# Tracing side-chain changes in a nanobody against a DinB family protein

The target is a DinB family protein: MNRPGAVGALLDIYEQAITDLQNVIQTIPDNVLTDIIDEKTTNEDCKSIQAILSHVVSAGYSYAISIHNGKGHVMERPNRIFHVTIAEYLNDLTNVFLFTENVFREIKDDELEQYDDSLKIKTGWGQLYDIEQLTEHAIVHILRHKRQIEKIKSGKLN

Starting nanobody, numbered sequentially along its chain: QVQLVESGGGLVQTGDSLRLSCAASGRTSSIYSMGWFRQAPGKERELVAAILWSIGITYYADFAKGRFTISRDNAKNMLYLRMSSLKPEDTAVYYCAAATRFSVFFKVEDFDYWGQGTQVTVSS

Modelled complex:
Amino acid sequence: MNRPGAVGALLDIYEQAITDLQNVIQTIPDNVLTDIIDEKTTNEDCKSIQAILSHVVSAGYSYAISIHNGKGHVMERPNRIFHVTIAEYLNDLTNVFLFTENVFREIKDDELEQYDDSLKIKTGWGQLYDIEQLTEHAIVHILRHKRQIEKIKSGKLN
Amino acid sequence: QVQLVESGGGLVQTGDSLRLSCAASGRTSSIYSMGWFRQAPGKERELVAAILWSIGITYYADFAKGRFTISRDNAKNMLYLRMSSLKPEDTAVYYCAAATRFSVFFKVEDFDYWGQGTQVTVSS
């Protein structure tokens, strides 16, 4: 898909990242989701494929909600949901992209970059981002966890 | 082809609480979001609260935040609105609405299906 403008380019790249992650996970058996991958990690978000995917979905909504609320809306972040099937995660990934695409319907290309700190979005980790930076972060976040799951698949499902 | 039926309206006193219910039937798998709207005499229909059906993300109009709670039961296809600390200004016909198109702005135009409404009257 070739959406117009800089917003369109970001959405096209995000959609591809979501699709790439969906392609990686669609072959994972449901009963593997809860297997503990790294007993040494202190990060509960990386403990299992289930934890990784639930984190990815929750973070995706949080990034989009932060952008939406930056425009004066008031949306609350959803509770994290842990699914027991891959099909449910495929659906969640589709929906988080649709949600994000909808948030961007009111965002113009010239709103992506922002140099005035008072107009930036305060992230949950304490940094100030413009919409472009947060969207780039969201895309890379998908790709980083895709890579993580690919490594798990290679070591566990071979 | 979604049908919506509201219930739970009535006459209450200032400060009371009331719970509205909405039963959805028909092609409910096509619902992306649902909402409660209200319309007082001589005024335009206005959003009270909305919820994204599958994920449960909620949105509230300013006058509703802190006093009203929207919730849903996906298994029963039920939408609820719990209203507390009711004021005479809350007197209106309350409508349940469903959207089969995905939107995060919750305008009246975004909702495809509407109930007949239930009257809520708050006396002083």

All structures and binding effects described here are inferred by computation, not measured.

## Step 1: Thr58Lys and Val104Ile

In the binder's CDR2, Thr58, which grazes target Val74, Met75 and Glu76, becomes lysine. In CDR3, isoleucine replaces Val104, which rests against target His68, Phe99, Asn102 and Val103 and hydrogen-bonds to His68 through its backbone. The modelled interface improves, making this design the reference, the best so far and the basis for further replacements.

Ile104 keeps the packing without the hydrogen bond, Lys58 has no stable partner, and binder Tyr59, Phe105 and Phe106 lose contacts. None of this explains the gain, and neither replacement can be credited alone.

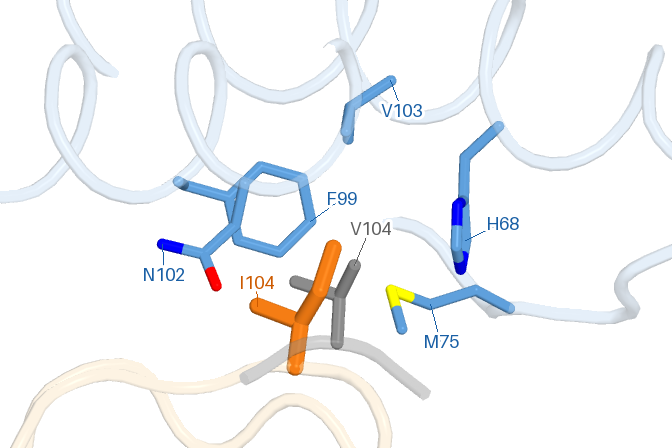
Val104Ile, with the old side chain gray, the new one orange, and target His68, Phe99, Asn102 and Val103 blue. Throughout, dashed lines are the polar contacts of just the one model drawn; some don't hold up in repeat predictions, and the text doesn't count them.

## Step 2: Phe102Tyr and Ser103Met

Both replacements fall in CDR3, where Phe102 lies against target Asn95, Leu98 and Phe99, and Ser103 brushes target Asn102 and Arg105. The variant ranks far lower and cannot be placed reliably on the target. Either the added hydroxyl or the bulkier methionine may fit poorly.

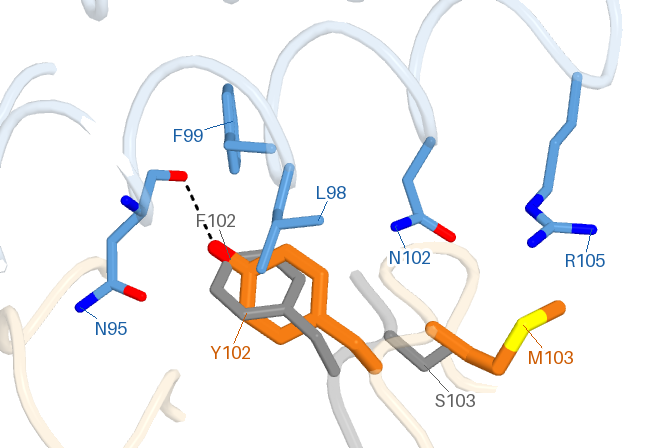
Phe102Tyr and Ser103Met beside target Asn95, Leu98, Phe99, Asn102 and Arg105.

## Step 3: Ile55Arg

Arginine replaces CDR2's Ile55, which touches target Tyr61. Predicted affinity is lower. Arg55 nevertheless keeps Tyr61, reaches target Ile81 and forms a salt bridge with target Asp92, so the contacts do not explain the decline.

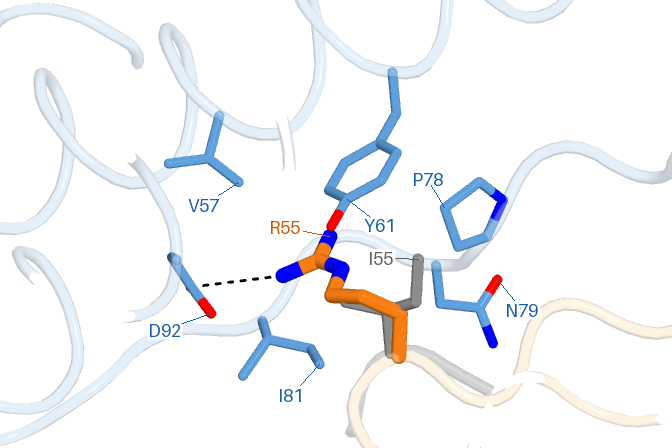
Ile55Arg with target Tyr61, Pro78, Ile81 and Asp92.

## Step 4: Ile57Thr and Ile104Leu

CDR2's Ile57, seated on a hydrophobic patch of target Tyr61, Met75, Pro78 and Phe99, becomes threonine. Binder Ile104, against target His68, Phe99, Asn102 and Val103, becomes leucine. The modelled interface deteriorates sharply, leaving no dependable pose. Threonine's polarity, leucine's different branching, or both could be responsible.

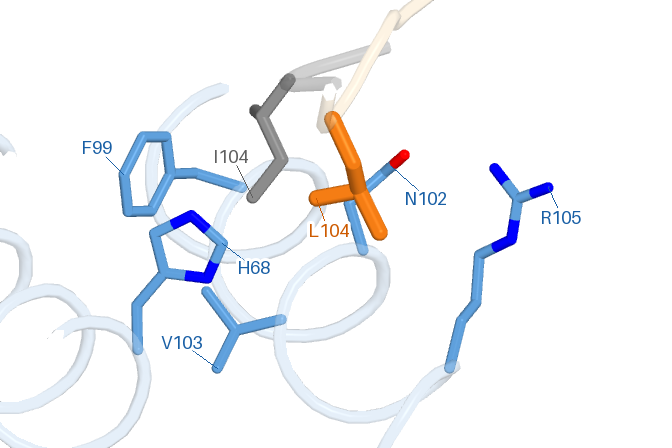
Ile104Leu laid onto the reference pose, near target His68, Phe99, Asn102 and Val103.

## Step 5: Lys58Leu and Phe106Arg

Leucine replaces binder Lys58, which has no lasting contact, and arginine replaces CDR3's Phe106, which skims target Met75. This design ranks much lower, and its placement is uncertain. A charge beside the nonpolar methionine may be costly, though the two effects cannot be separated.

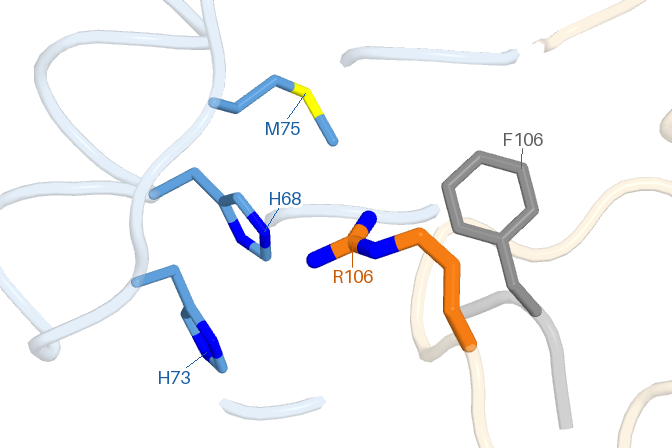
Phe106Arg near target His68, His73 and Met75.

## Step 6: Ser54Lys

CDR2's Ser54, in faint contact with target Ile81 and Asn95, becomes lysine. The modelled interaction gets weaker. Lys54 finds no consistent partner, although binder Phe105 gains target His73. The long, charged side chain may be a burden with nothing to pair with.

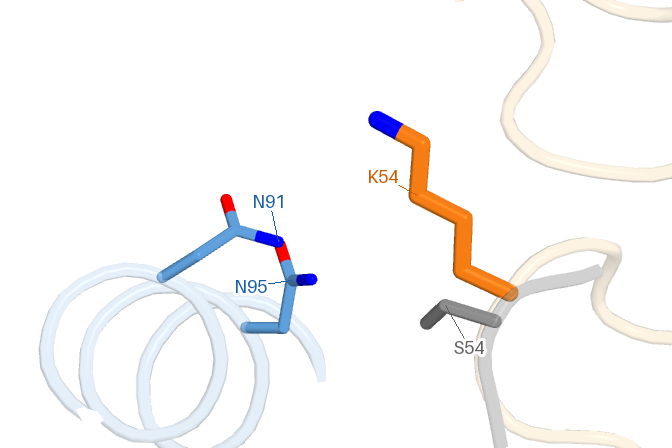
Ser54Lys beside target Asn91 and Asn95.

## Step 7: Ile57Gln

Glutamine takes the place of binder Ile57 on target Tyr61, Met75, Pro78 and Phe99. The design ranks lower. Gln57 keeps Met75 and Pro78 and hydrogen-bonds to the backbone of target Glu76, but leaves both aromatic rings. The new bond apparently cannot repay the lost hydrophobic packing.

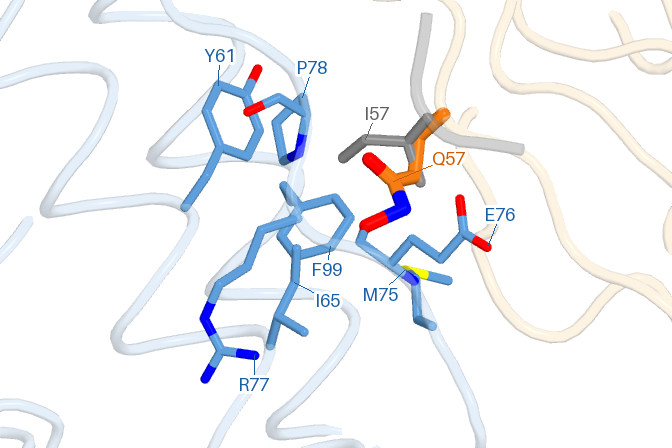
Ile57Gln among target Tyr61, Met75, Glu76, Pro78 and Phe99.

## Step 8: Ser103Pro and Phe105Tyr

In CDR3, proline replaces Ser103, which lightly meets target Asn102 and Arg105, and tyrosine replaces Phe105, which leans on target His68 and Glu106. Predicted affinity is lower.

The binder shifts: Tyr105 lies on target His73, Pro103 has no stable contact, and new contacts appear elsewhere. Meanwhile, binder Phe102 leaves target Leu98, and binder Ile104 leaves target Phe99 and Asn102. Either replacement may have loosened the loop's seating on this helix.

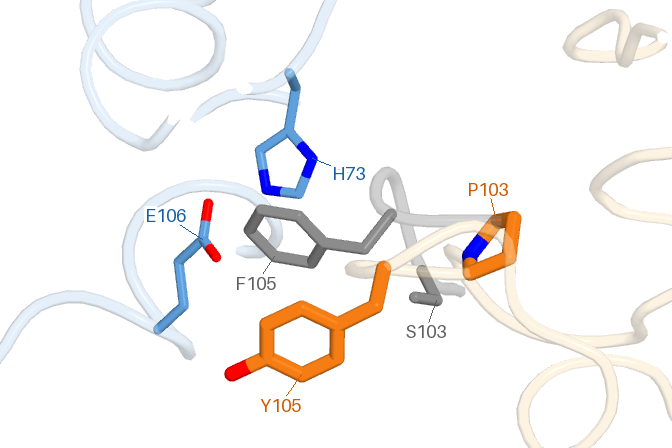
Phe105Tyr and Ser103Pro near target His73 and Glu106, with the old binder laid onto the new pose.

## Step 9: Ile57Arg

Binder Ile57, packed against target Tyr61, Met75, Pro78 and Phe99, becomes arginine. The modelled interaction gets much weaker, and no trustworthy pose emerges. This largely nonpolar patch probably cannot accommodate a long, charged side chain.

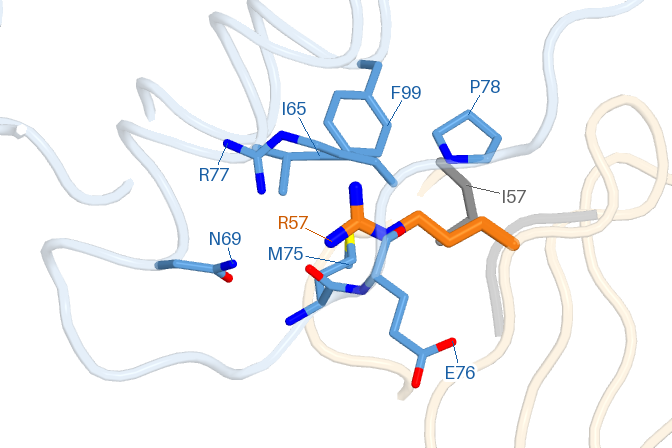
Ile57Arg laid onto the reference pose, near target Ile65, Met75, Pro78 and Phe99.

## Step 10: Ile57Val and Ser103Leu

Valine replaces binder Ile57 on that same patch, while leucine replaces binder Ser103 at the fringe of target Asn102 and Arg105. The pair ranks far lower. Val57 touches target Met75, Glu76 and Pro78 but misses Tyr61 and Phe99, and Leu103 settles on nothing. Losing the aromatic partners echoes step 7, although leucine may share the blame.

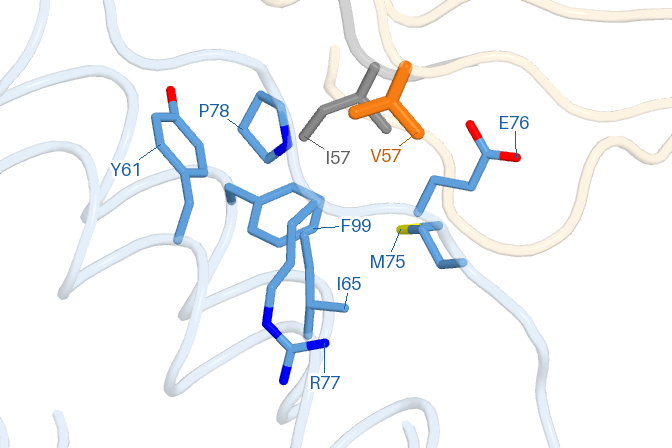
Ile57Val among target Tyr61, Met75, Glu76, Pro78 and Phe99.

## Step 11: Ile55Val

Binder Ile55, resting on target Tyr61, is shortened to valine. Predicted affinity is higher, and this becomes the reference. Val55 retains Tyr61 and adds target Pro78, suggesting that the smaller side chain nestles better against these rings.

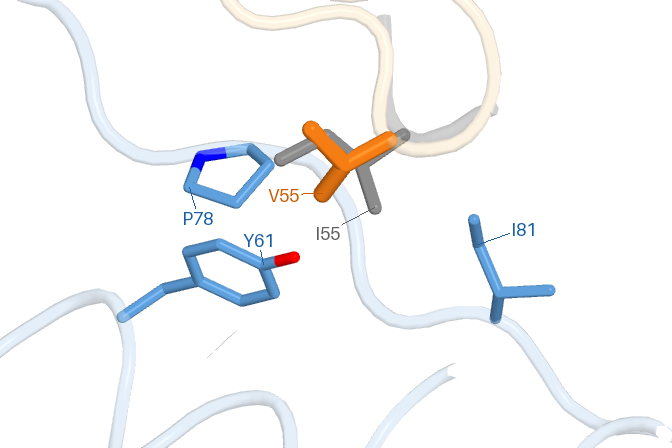
Ile55Val with target Tyr61, Pro78 and Ile81.

## Step 12: Ile104Val

Binder Ile104, now against target Phe99, Asn102 and Val103, returns to valine. The modelled interface deteriorates. Val104 keeps those partners and regains both packing and its backbone hydrogen bond with target His68. Binder Lys58 and Tyr59 also gain hydrogen bonds, to target Glu76 and His73 respectively. Binder Phe102 loses target Asn95 and binder Phe105 loses target Asn102, but the contacts offer no clear reason for the net loss.

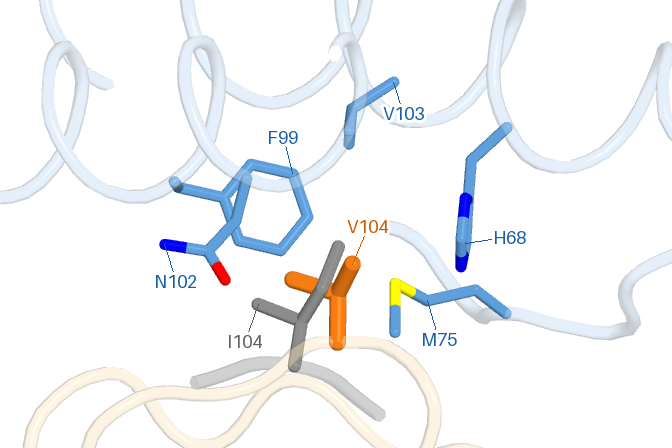
Ile104Val beside target His68, Phe99, Asn102 and Val103.

## Step 13: Phe102Leu

Leucine replaces binder Phe102, which covers target Asn95, Leu98 and Phe99. The variant ranks lower. Leu102 touches target Leu98 and Asn102 but not Asn95 or Phe99, and binder Phe105 loses Asn102. In this setting, leucine may be too small to reach Phe99.

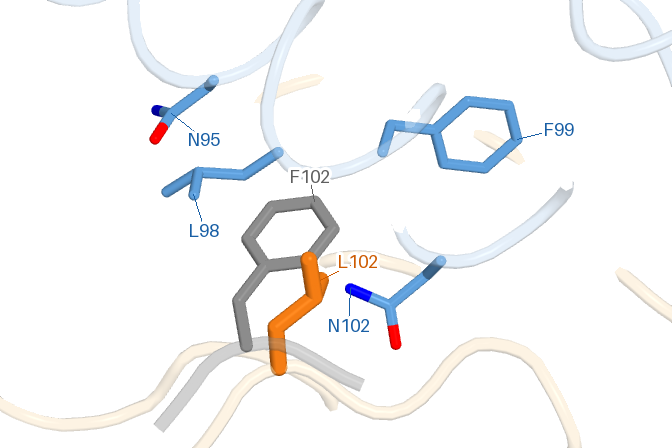
Phe102Leu with target Asn95, Leu98, Phe99 and Asn102.

## Step 14: Ser54Lys

Binder Ser54, still grazing target Ile81 and Asn95, becomes lysine, this time next to Val55. The modelled interaction gets weaker. Lys54 only brushes target Ile81 and Asn91. Binder Lys58 and Tyr59 gain contacts while binder Phe102 loses target Asn95. Again, lysine seems to bring a charge without finding a partner.

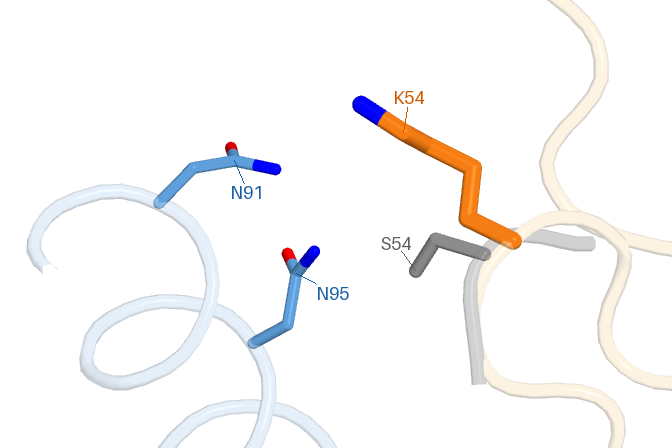
Ser54Lys near target Asn91 and Asn95.

## Step 15: Val55Arg and Ile104Val

Arginine replaces binder Val55, which sits on target Tyr61 and Pro78, and valine replaces binder Ile104, which meets target Phe99, Asn102 and Val103. The modelled interface improves, and both enter the reference.

Arg55 keeps Tyr61 and Pro78, adds target Ile81 and forms a salt bridge with target Asp92. Val104 recovers its hydrogen bond to target His68, and the other contact changes of step 12 recur. Arg55 ranks lower alongside Ile104 (step 3), as does Val104 alongside Val55 (step 12), so each one's value depends on the other. Perhaps together they let both loops seat well, with arginine's nonpolar stem on Pro78, a contact missing in step 3.

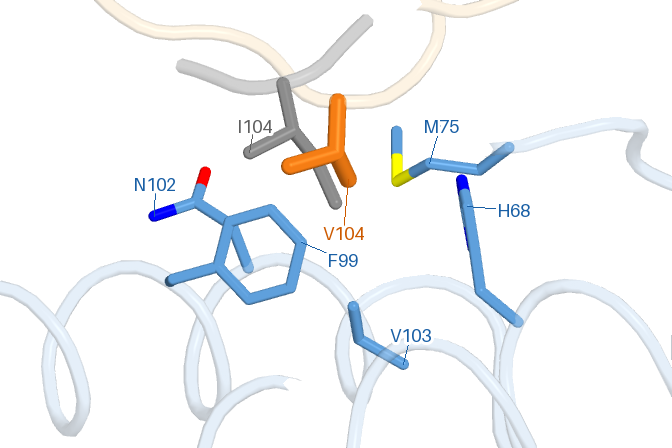
Ile104Val among target His68, Met75, Phe99, Asn102 and Val103.

## Step 16: Phe105Asn

Binder Phe105, spanning target His68, His73, Arg105 and Glu106, becomes asparagine. Predicted affinity is far lower, with no reliable binding geometry. A small polar amide probably cannot supply the broad surface that the ring presents to the histidines.

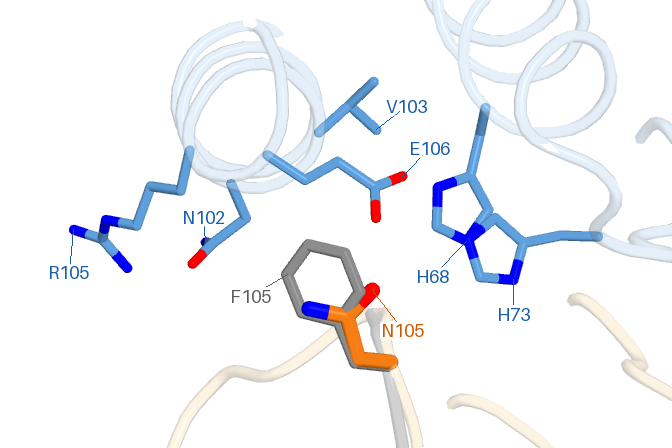
Phe105Asn near target His68, His73, Arg105 and Glu106.

## Step 17: Phe102Leu

Binder Phe102, now against target Leu98, Phe99 and Asn102, becomes leucine. The design ranks higher and takes over as the reference. Leu102 retains all these partners, including Phe99, which it misses in step 13. With Arg55 and Val104 present, the loop may sit where leucine fits more comfortably, though the unchanged contacts do not themselves explain the gain.

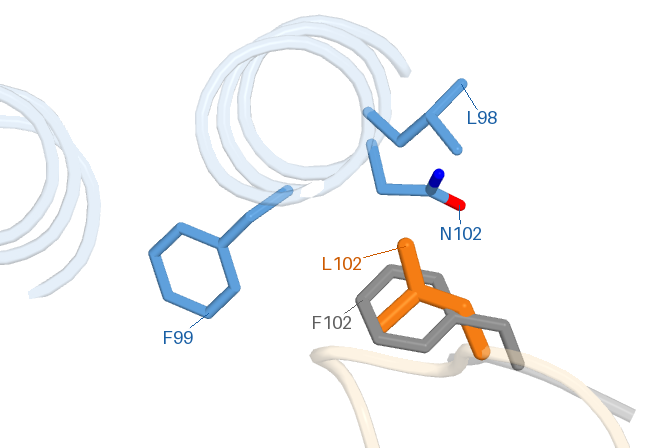
Phe102Leu beside target Leu98, Phe99 and Asn102.

## Step 18: Val104His and Phe105Val

Histidine replaces binder Val104, lodged among target His68, Phe99, Asn102 and Val103, and valine replaces binder Phe105, which lies on target His68, His73 and Glu106. The modelled interface deteriorates severely, and the pose is unresolved. Histidine may crowd a compact site, valine may leave the ring's surface uncovered, or both.

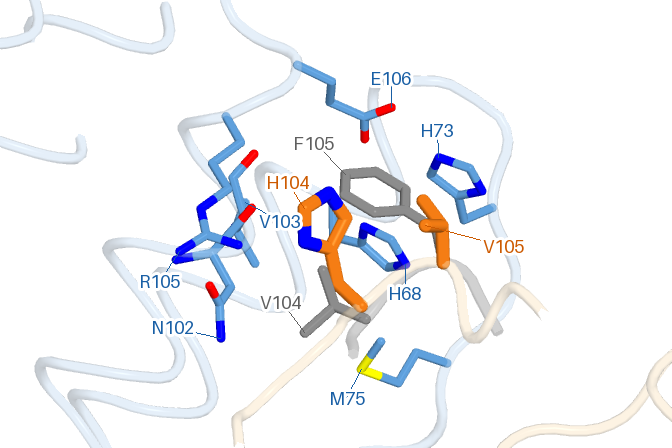
Val104His and Phe105Val near target His68, His73, Asn102, Val103 and Glu106.

## The resulting design

The best design comes from step 17: QVQLVESGGGLVQTGDSLRLSCAASGRTSSIYSMGWFRQAPGKERELVAAILWSRGIKYYADFAKGRFTISRDNAKNMLYLRMSSLKPEDTAVYYCAAATRLSVFFKVEDFDYWGQGTQVTVSS

It differs from the start by Ile55Arg, Thr58Lys and Phe102Leu, ranks far higher, and has a confidently predicted interface.

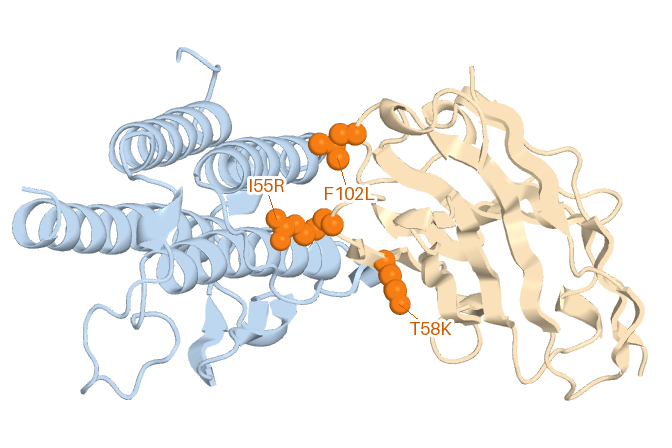
The whole final complex, with the target pale blue, the binder pale orange, and side chains that differ from the start as orange spheres.

## What this target wants from a binder

The predictions favor hydrophobic packing around target Phe99, supplied by binder Leu52, Ile57, Leu102 and Val104. Position 57 does best with isoleucine, which also reaches target Tyr61, Ile65, Met75 and Pro78. Binder Phe105 provides an aromatic face for target His68, His73 and Glu106, while binder Phe106 covers target Met75.

Polar contacts surround this core. Binder Arg55 pairs with target Asp92, binder Tyr59 hydrogen-bonds to target His73, and binder Lys58 and Tyr60 bond backbone to backbone with target Glu76 and Val74. Arg55, Val104 and Leu102 are favored as a set, since each ranks lower in another background.

The predictions disfavor polar or charged side chains at binder position 57, lysine at 54 and asparagine at 105. Replacing binder Ser103 or Phe106 also looks risky, though that evidence comes only from paired replacements.